Q: The target is the bacterial RNA-binding protein KhpA: MHEDQQFLETLVKALVDHPEVVKTNRTVDEMGVLLTLDVHAEDMGKIIGRSGNTAKAIRTLLRVVGMKHDARVNLKINEPEGGRVSRDMEASMEPNGNDVPNEPKSLDQAIDDLKI

The starting design is an antibody Fv: VH: QVQLVQSGAEVKKPGASVKVSCKGSGYTFTDHDMHWVRQAPGQRLEWIGEILPNSGYIKYNQKFKGRVTLTVDISASTAYMELSSLRSEDTAVYYCARSAAILVIDIWGQGTLVTVSS VL: DVVMTQSPLSLPVTPGEPASISCRSSQSLDASIQENPLNWYLQKPGQSPQLLIYGTSNRFSGVPDRFSGSGSGTDFTLKISRVEAEDVGVYYCMQNGYLPNTFGQGTKVEIK

Predicted starting complex, target first:
């Protein structure tokens, strides 16, 4: 298993209540590496975090792992079948994010989001 | 060389179903999500759904839930979109399109005109 | 659903002059599940759409440097520094940060 994929699995399994159903897939094309992530619907909020900050932190870490191998690593978080991002995640994603700049938040902010 | 080739135009009556095919070539079919998008005359592009051939992940636009079914035949490198209970407002050009690792649709099929009329 | 609103809807241009197209989303795209969710497509007459700009500002392979994208939050812009005859067609913005993925109405660029 490639280092970037293994890192993502290890990290996500540590964050969620249902690590047994965490699934990743890895593909490569001329634009880089794509990692896809499936988690239990109840764990989506833990992966996304307030204002999406947990997901942003995960992407920042994957970028660093990718740079070790001169690769651009992209992350797709699959939404569970059964419809919309849950109401809990909608609350997490409310437009308080207008306070967040386009650029990722600092690592300290990302770490605080993981403590949820 | 990457190419998506769709089945030909169809004329249907209200209440019927249509199944549009999309054959991919020049790339590893299982490495890319397949999306379906339609464009009715004078209307904006409208996303129908996506399917990842490798994992079987499927997501539908809620507008079409219950009427659309996305499937793949990996051995034929072909994706299918079936739309049932057709109405006149379903008259549109239907596109298949794949996504790249950058999470964006990069290659589109030529489109399939579906006409629904009495 | 996130509504994408383009302006203008029709843009007649003189070759060699700049053009600018605005795209506004009904909610901020900064906190979306997917990263870099604002993209631009061109549909030339009689053709399928083709990707121009992804992730707000990145030109897709083979796209001339006269095309540039910018923006954040709810407001995004595509600019063409010097319009050429081959640039005619309908331009769409598209967001893939919130499902369902949604497109703008399109901006028809034509030579006057």

How does it sit?

A: All structures and outcomes here are computed predictions, plausible but not confirmed by measurement. Numbering runs sequentially along each chain.

The heavy chain lies against KhpA's strands. Heavy Asp33 and Glu50 form salt bridges with target Lys76, and the backbone of heavy Ala101 hydrogen-bonds to target Asp29 and Asn74. The light chain's CDR-L1 reaches the target's helical residues Ile48 and Arg59.

Q: What does light Glu35Asp do?

A: This CDR-L1 glutamate rests against target Arg59 and forms a salt bridge with it. Predicted binding is about the same, so the starting design remains the incumbent. In a shifted pose, aspartate still touches target Arg59 but pairs with Arg63. Either arginine seems able to partner an acid here.

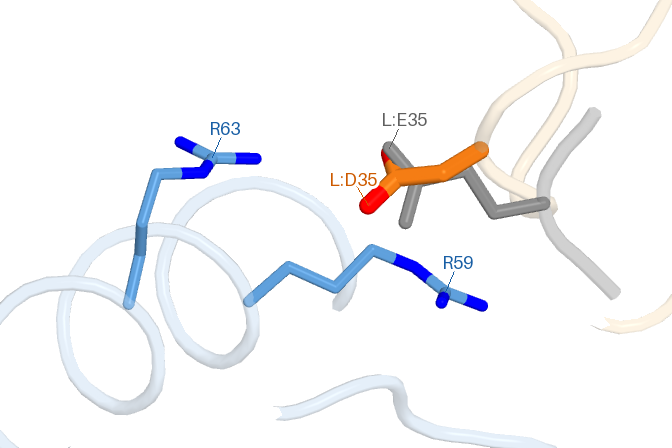
Light Glu35Asp, with the old side chain gray, the new one orange, and target Arg59 and Arg63 blue. Only one of the repeated predictions is pictured each time, with dashes for its possible hydrogen bonds; the text follows the consensus of the predictions, so the two can differ.

Q: And heavy Leu103Asn?

A: The leucine, in CDR-H3, lies against target Leu34 and Lys76. This design is a better predicted binder and becomes the incumbent. Asparagine keeps the lysine contact while the pose shifts, though two hydrogen bonds elsewhere disappear. A polar side chain may better suit the charged surroundings of target Lys76.

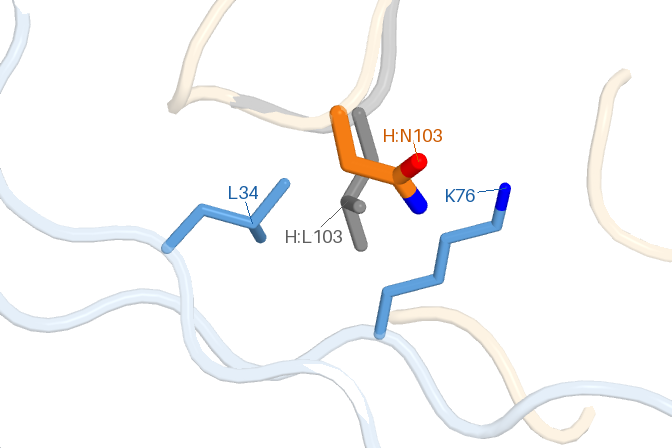
Heavy Leu103Asn with target Leu34 and Lys76, the old binder laid onto the new pose.

Q: What about light Gln34Gly?

A: In the incumbent, this CDR-L1 glutamine hydrogen-bonds to the backbone of target Ile77. The mutant is a far poorer predicted binder, with no reliable placement on KhpA. Glycine removes the side chain and may also loosen the loop.

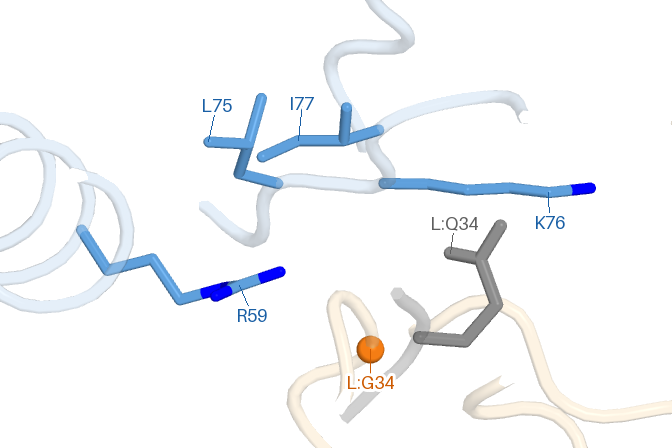
Light Gln34Gly with target Arg59, Leu75, Lys76 and Ile77.

Q: How does light Phe60Gly fare?

A: The CDR-L2 phenylalanine only grazes target Met31. Replacing it gives a poorer predicted binder. Glycine makes no lasting contact, and the shifted pose brings heavy Asp106 near the similarly charged target Asp29. The ring may help position neighbouring loops.

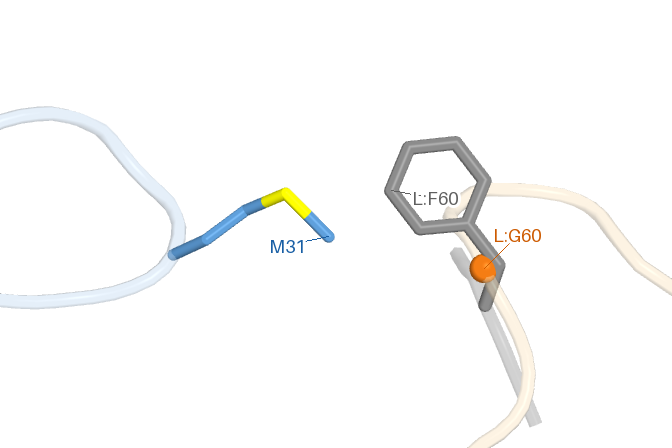
Light Phe60Gly with target Met31.

Q: What happens with heavy Asn103Arg?

A: The asparagine sits against target Lys76. With arginine, the design is a much poorer predicted binder and has no dependable pose. A long, positive side chain probably crowds or repels that lysine, which the neutral leucine and asparagine can both approach.

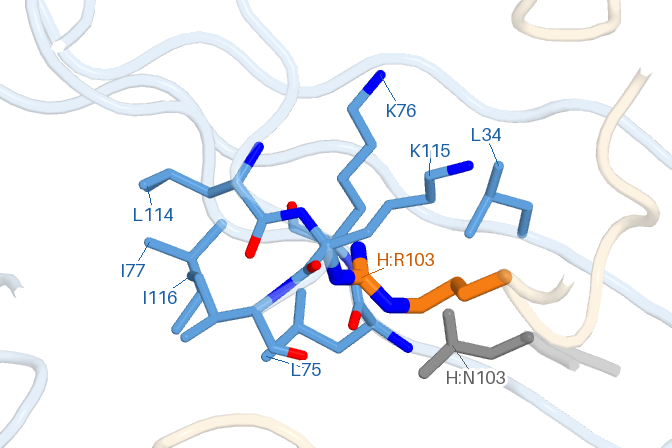
Heavy Asn103Arg with target residues including Leu34, Leu75, Lys76 and Ile77.

Q: And light Leu99Ser?

A: This CDR-L3 leucine touches target Glu79 and hydrogen-bonds to it through its own backbone. The result is a far better predicted binder, and the new incumbent. Serine hydrogen-bonds to the same glutamate. As the pose shifts, two hydrogen bonds return: heavy Tyr57 to the backbone of target Glu79, and light Gln34 to target Arg59. A small hydroxyl group likely suits the acidic neighbour better than a branched hydrocarbon does.

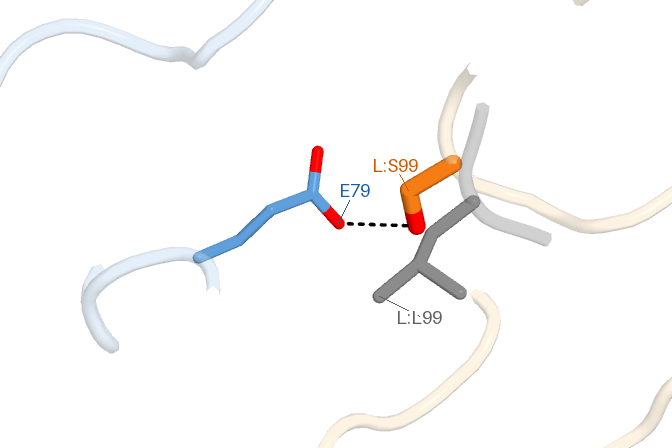
Light Leu99Ser with target Glu79.

Q: What does light Glu35Trp give?

A: The incumbent's glutamate leans on target Arg59. This is a far poorer predicted binder. The antibody adopts a different pose, with tryptophan against target Arg72. Since both glutamate and aspartate fit the original site, added bulk, lost charge or both are plausible causes.

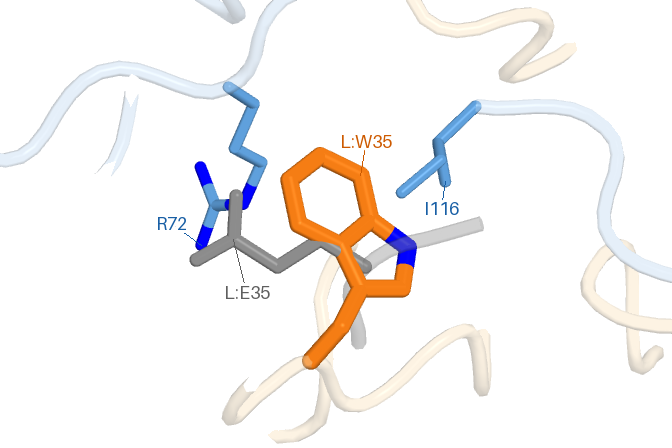
Light Glu35Trp with target Arg72 and Ile116, the old binder laid onto the new pose.

Q: How about heavy Ile102Ala?

A: The CDR-H3 isoleucine contacts target Met31. The design is neither a better nor a poorer predicted binder, and the incumbent stays. Alanine still reaches the methionine in a shifted pose, so the larger side chain appears dispensable.

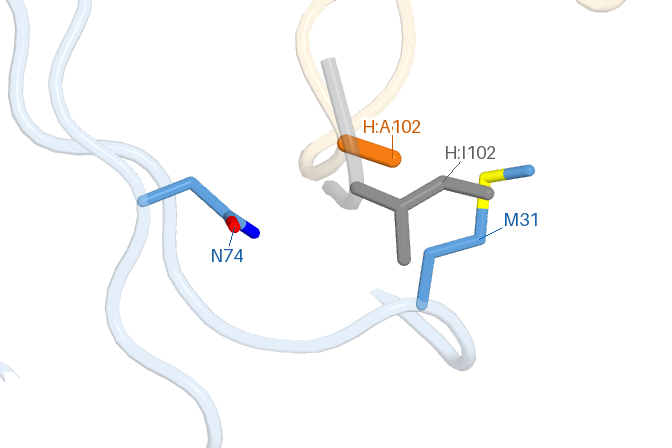
Heavy Ile102Ala with target Met31 and Asn74.

Q: And light Ala31Leu?

A: This CDR-L1 alanine nestles against target Ser51. Leucine makes for a much poorer predicted binder. No trustworthy pose emerges, so contacts cannot explain the result, though the loop may lack room for a bigger residue.

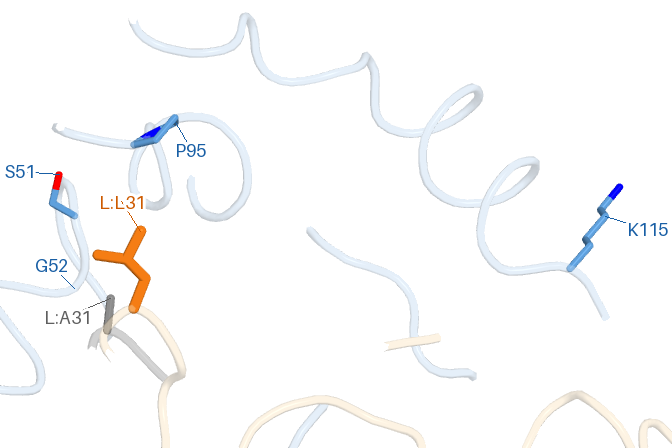
Light Ala31Leu with target Ser51, Gly52, Pro95 and Lys115.

Q: What comes of heavy Ala100Ser?

A: The alanine, in CDR-H3, brushes target Asp29, Met31 and Leu34. Predicted binding is essentially unchanged, and the mutation is not kept. Serine only skims target Asp29 and Leu34, which suggests its hydroxyl finds little to do.

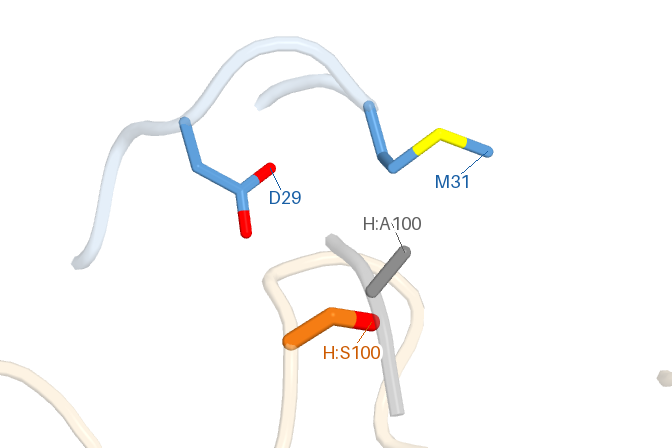
Heavy Ala100Ser with target Asp29 and Met31.

Q: What about light Ile33Met?

A: This CDR-L1 isoleucine fits against target Ile48 and Ile77, while its backbone hydrogen-bonds to target Arg59. The mutant is a poorer predicted binder. Methionine trades target Ile48 for Met44, keeps the other contacts and adds a backbone hydrogen bond with target Ile77. Despite that extra bond, the stiffer, branched isoleucine may fill this hydrophobic patch better.

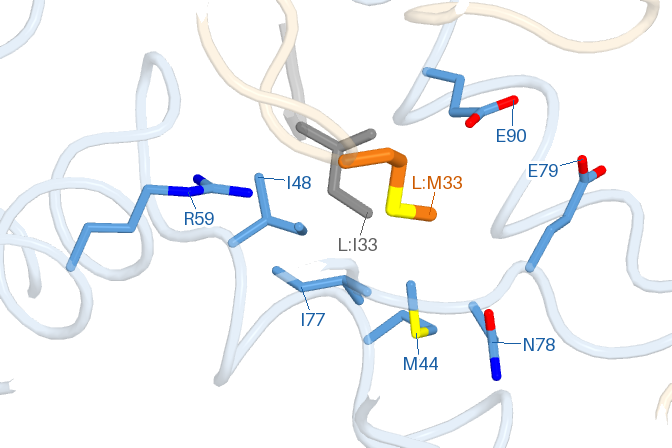
Light Ile33Met with target residues including Met44, Ile48, Arg59 and Ile77.

Q: How does heavy Ser55Pro turn out?

A: The CDR-H2 serine makes only glancing contact with target Lys23. Proline yields a far poorer predicted binder. It has no stable contact of its own, and neighbouring heavy Asn54 loses its hydrogen bond to target Asn25 as the pose shifts. Proline's constrained backbone probably distorts the turn.

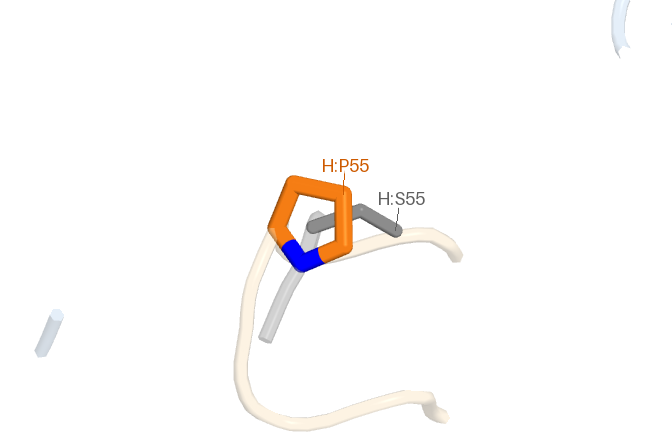
Heavy Ser55Pro, the old binder laid onto the new pose, with no target residue near enough to draw.

Q: And heavy Ser99Leu?

A: This CDR-H3 serine has no consistent contact with KhpA. The design is a better predicted binder and takes over as incumbent. Leucine reaches target Lys76, perhaps covering the hydrocarbon stem of its side chain. The shifted pose also adds contacts from heavy Asp31 and Leu52 to target Asn25, and from heavy His32 to target Thr27, though light Gln34 loses its bond to target Arg59.

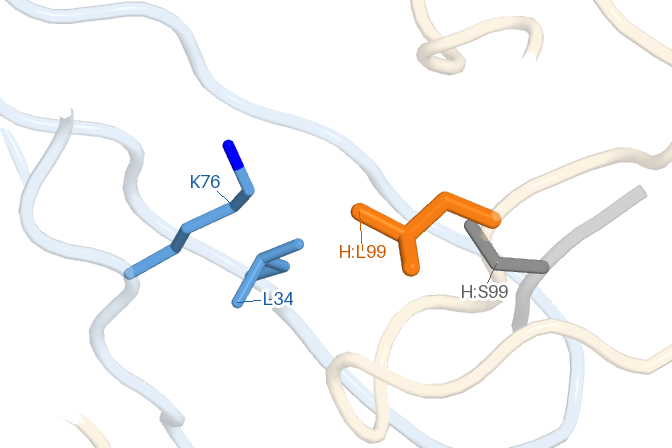
Heavy Ser99Leu with target Leu34 and Lys76.

Q: What does heavy Tyr57Pro do?

A: The CDR-H2 tyrosine lies on target Asn78 and hydrogen-bonds to the backbone of target Glu79. This one is a poorer predicted binder. Proline scarcely reaches target Asp38 and Asn78, so losing the ring's packing and hydrogen bond is the likely cost.

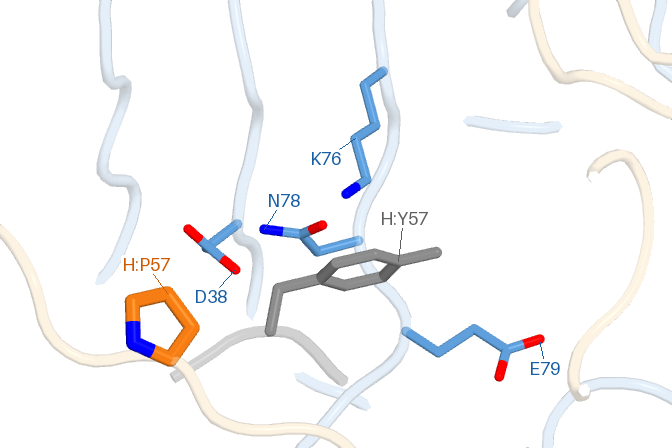
Heavy Tyr57Pro with target Asp38, Lys76, Asn78 and Glu79.

Q: Which design ranks best overall?

A: Heavy Leu103Asn + light Leu99Ser + heavy Ser99Leu, a far better predicted binder than the start, with a confidently modelled interface.

Its sequence is: VH: QVQLVQSGAEVKKPGASVKVSCKGSGYTFTDHDMHWVRQAPGQRLEWIGEILPNSGYIKYNQKFKGRVTLTVDISASTAYMELSSLRSEDTAVYYCARLAAINVIDIWGQGTLVTVSS VL: DVVMTQSPLSLPVTPGEPASISCRSSQSLDASIQENPLNWYLQKPGQSPQLLIYGTSNRFSGVPDRFSGSGSGTDFTLKISRVEAEDVGVYYCMQNGYSPNTFGQGTKVEIK

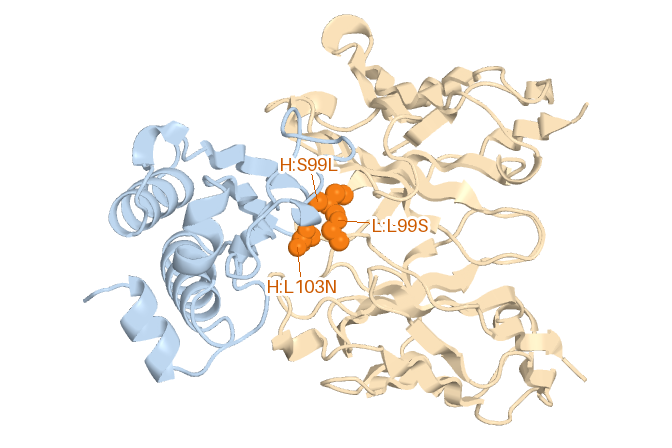
The final complex, with KhpA pale blue, the antibody pale orange and the side chains that differ from the start as orange spheres.

Q: What does KhpA want from a binder?

A: The predictions favor surrounding target Lys76 with acids at heavy 33 and 50, leucine at heavy 99 and a neutral, polar asparagine at heavy 103. Around target Glu79, they favor a small hydrogen-bonding residue at light 99 and tyrosine at heavy 57. CDR-L1 does best with a small residue at light 31, isoleucine at 33, glutamine at 34 and either acid at 35, facing the target's arginines. Heavy 100 tolerates serine, and heavy 102 alanine.

They argue against arginine at heavy 103, bulk at light 31 or 35, glycine at light 34 or 60, and proline at heavy 55 or 57. Even residues that hardly meet the target can matter, probably by holding the loops in shape.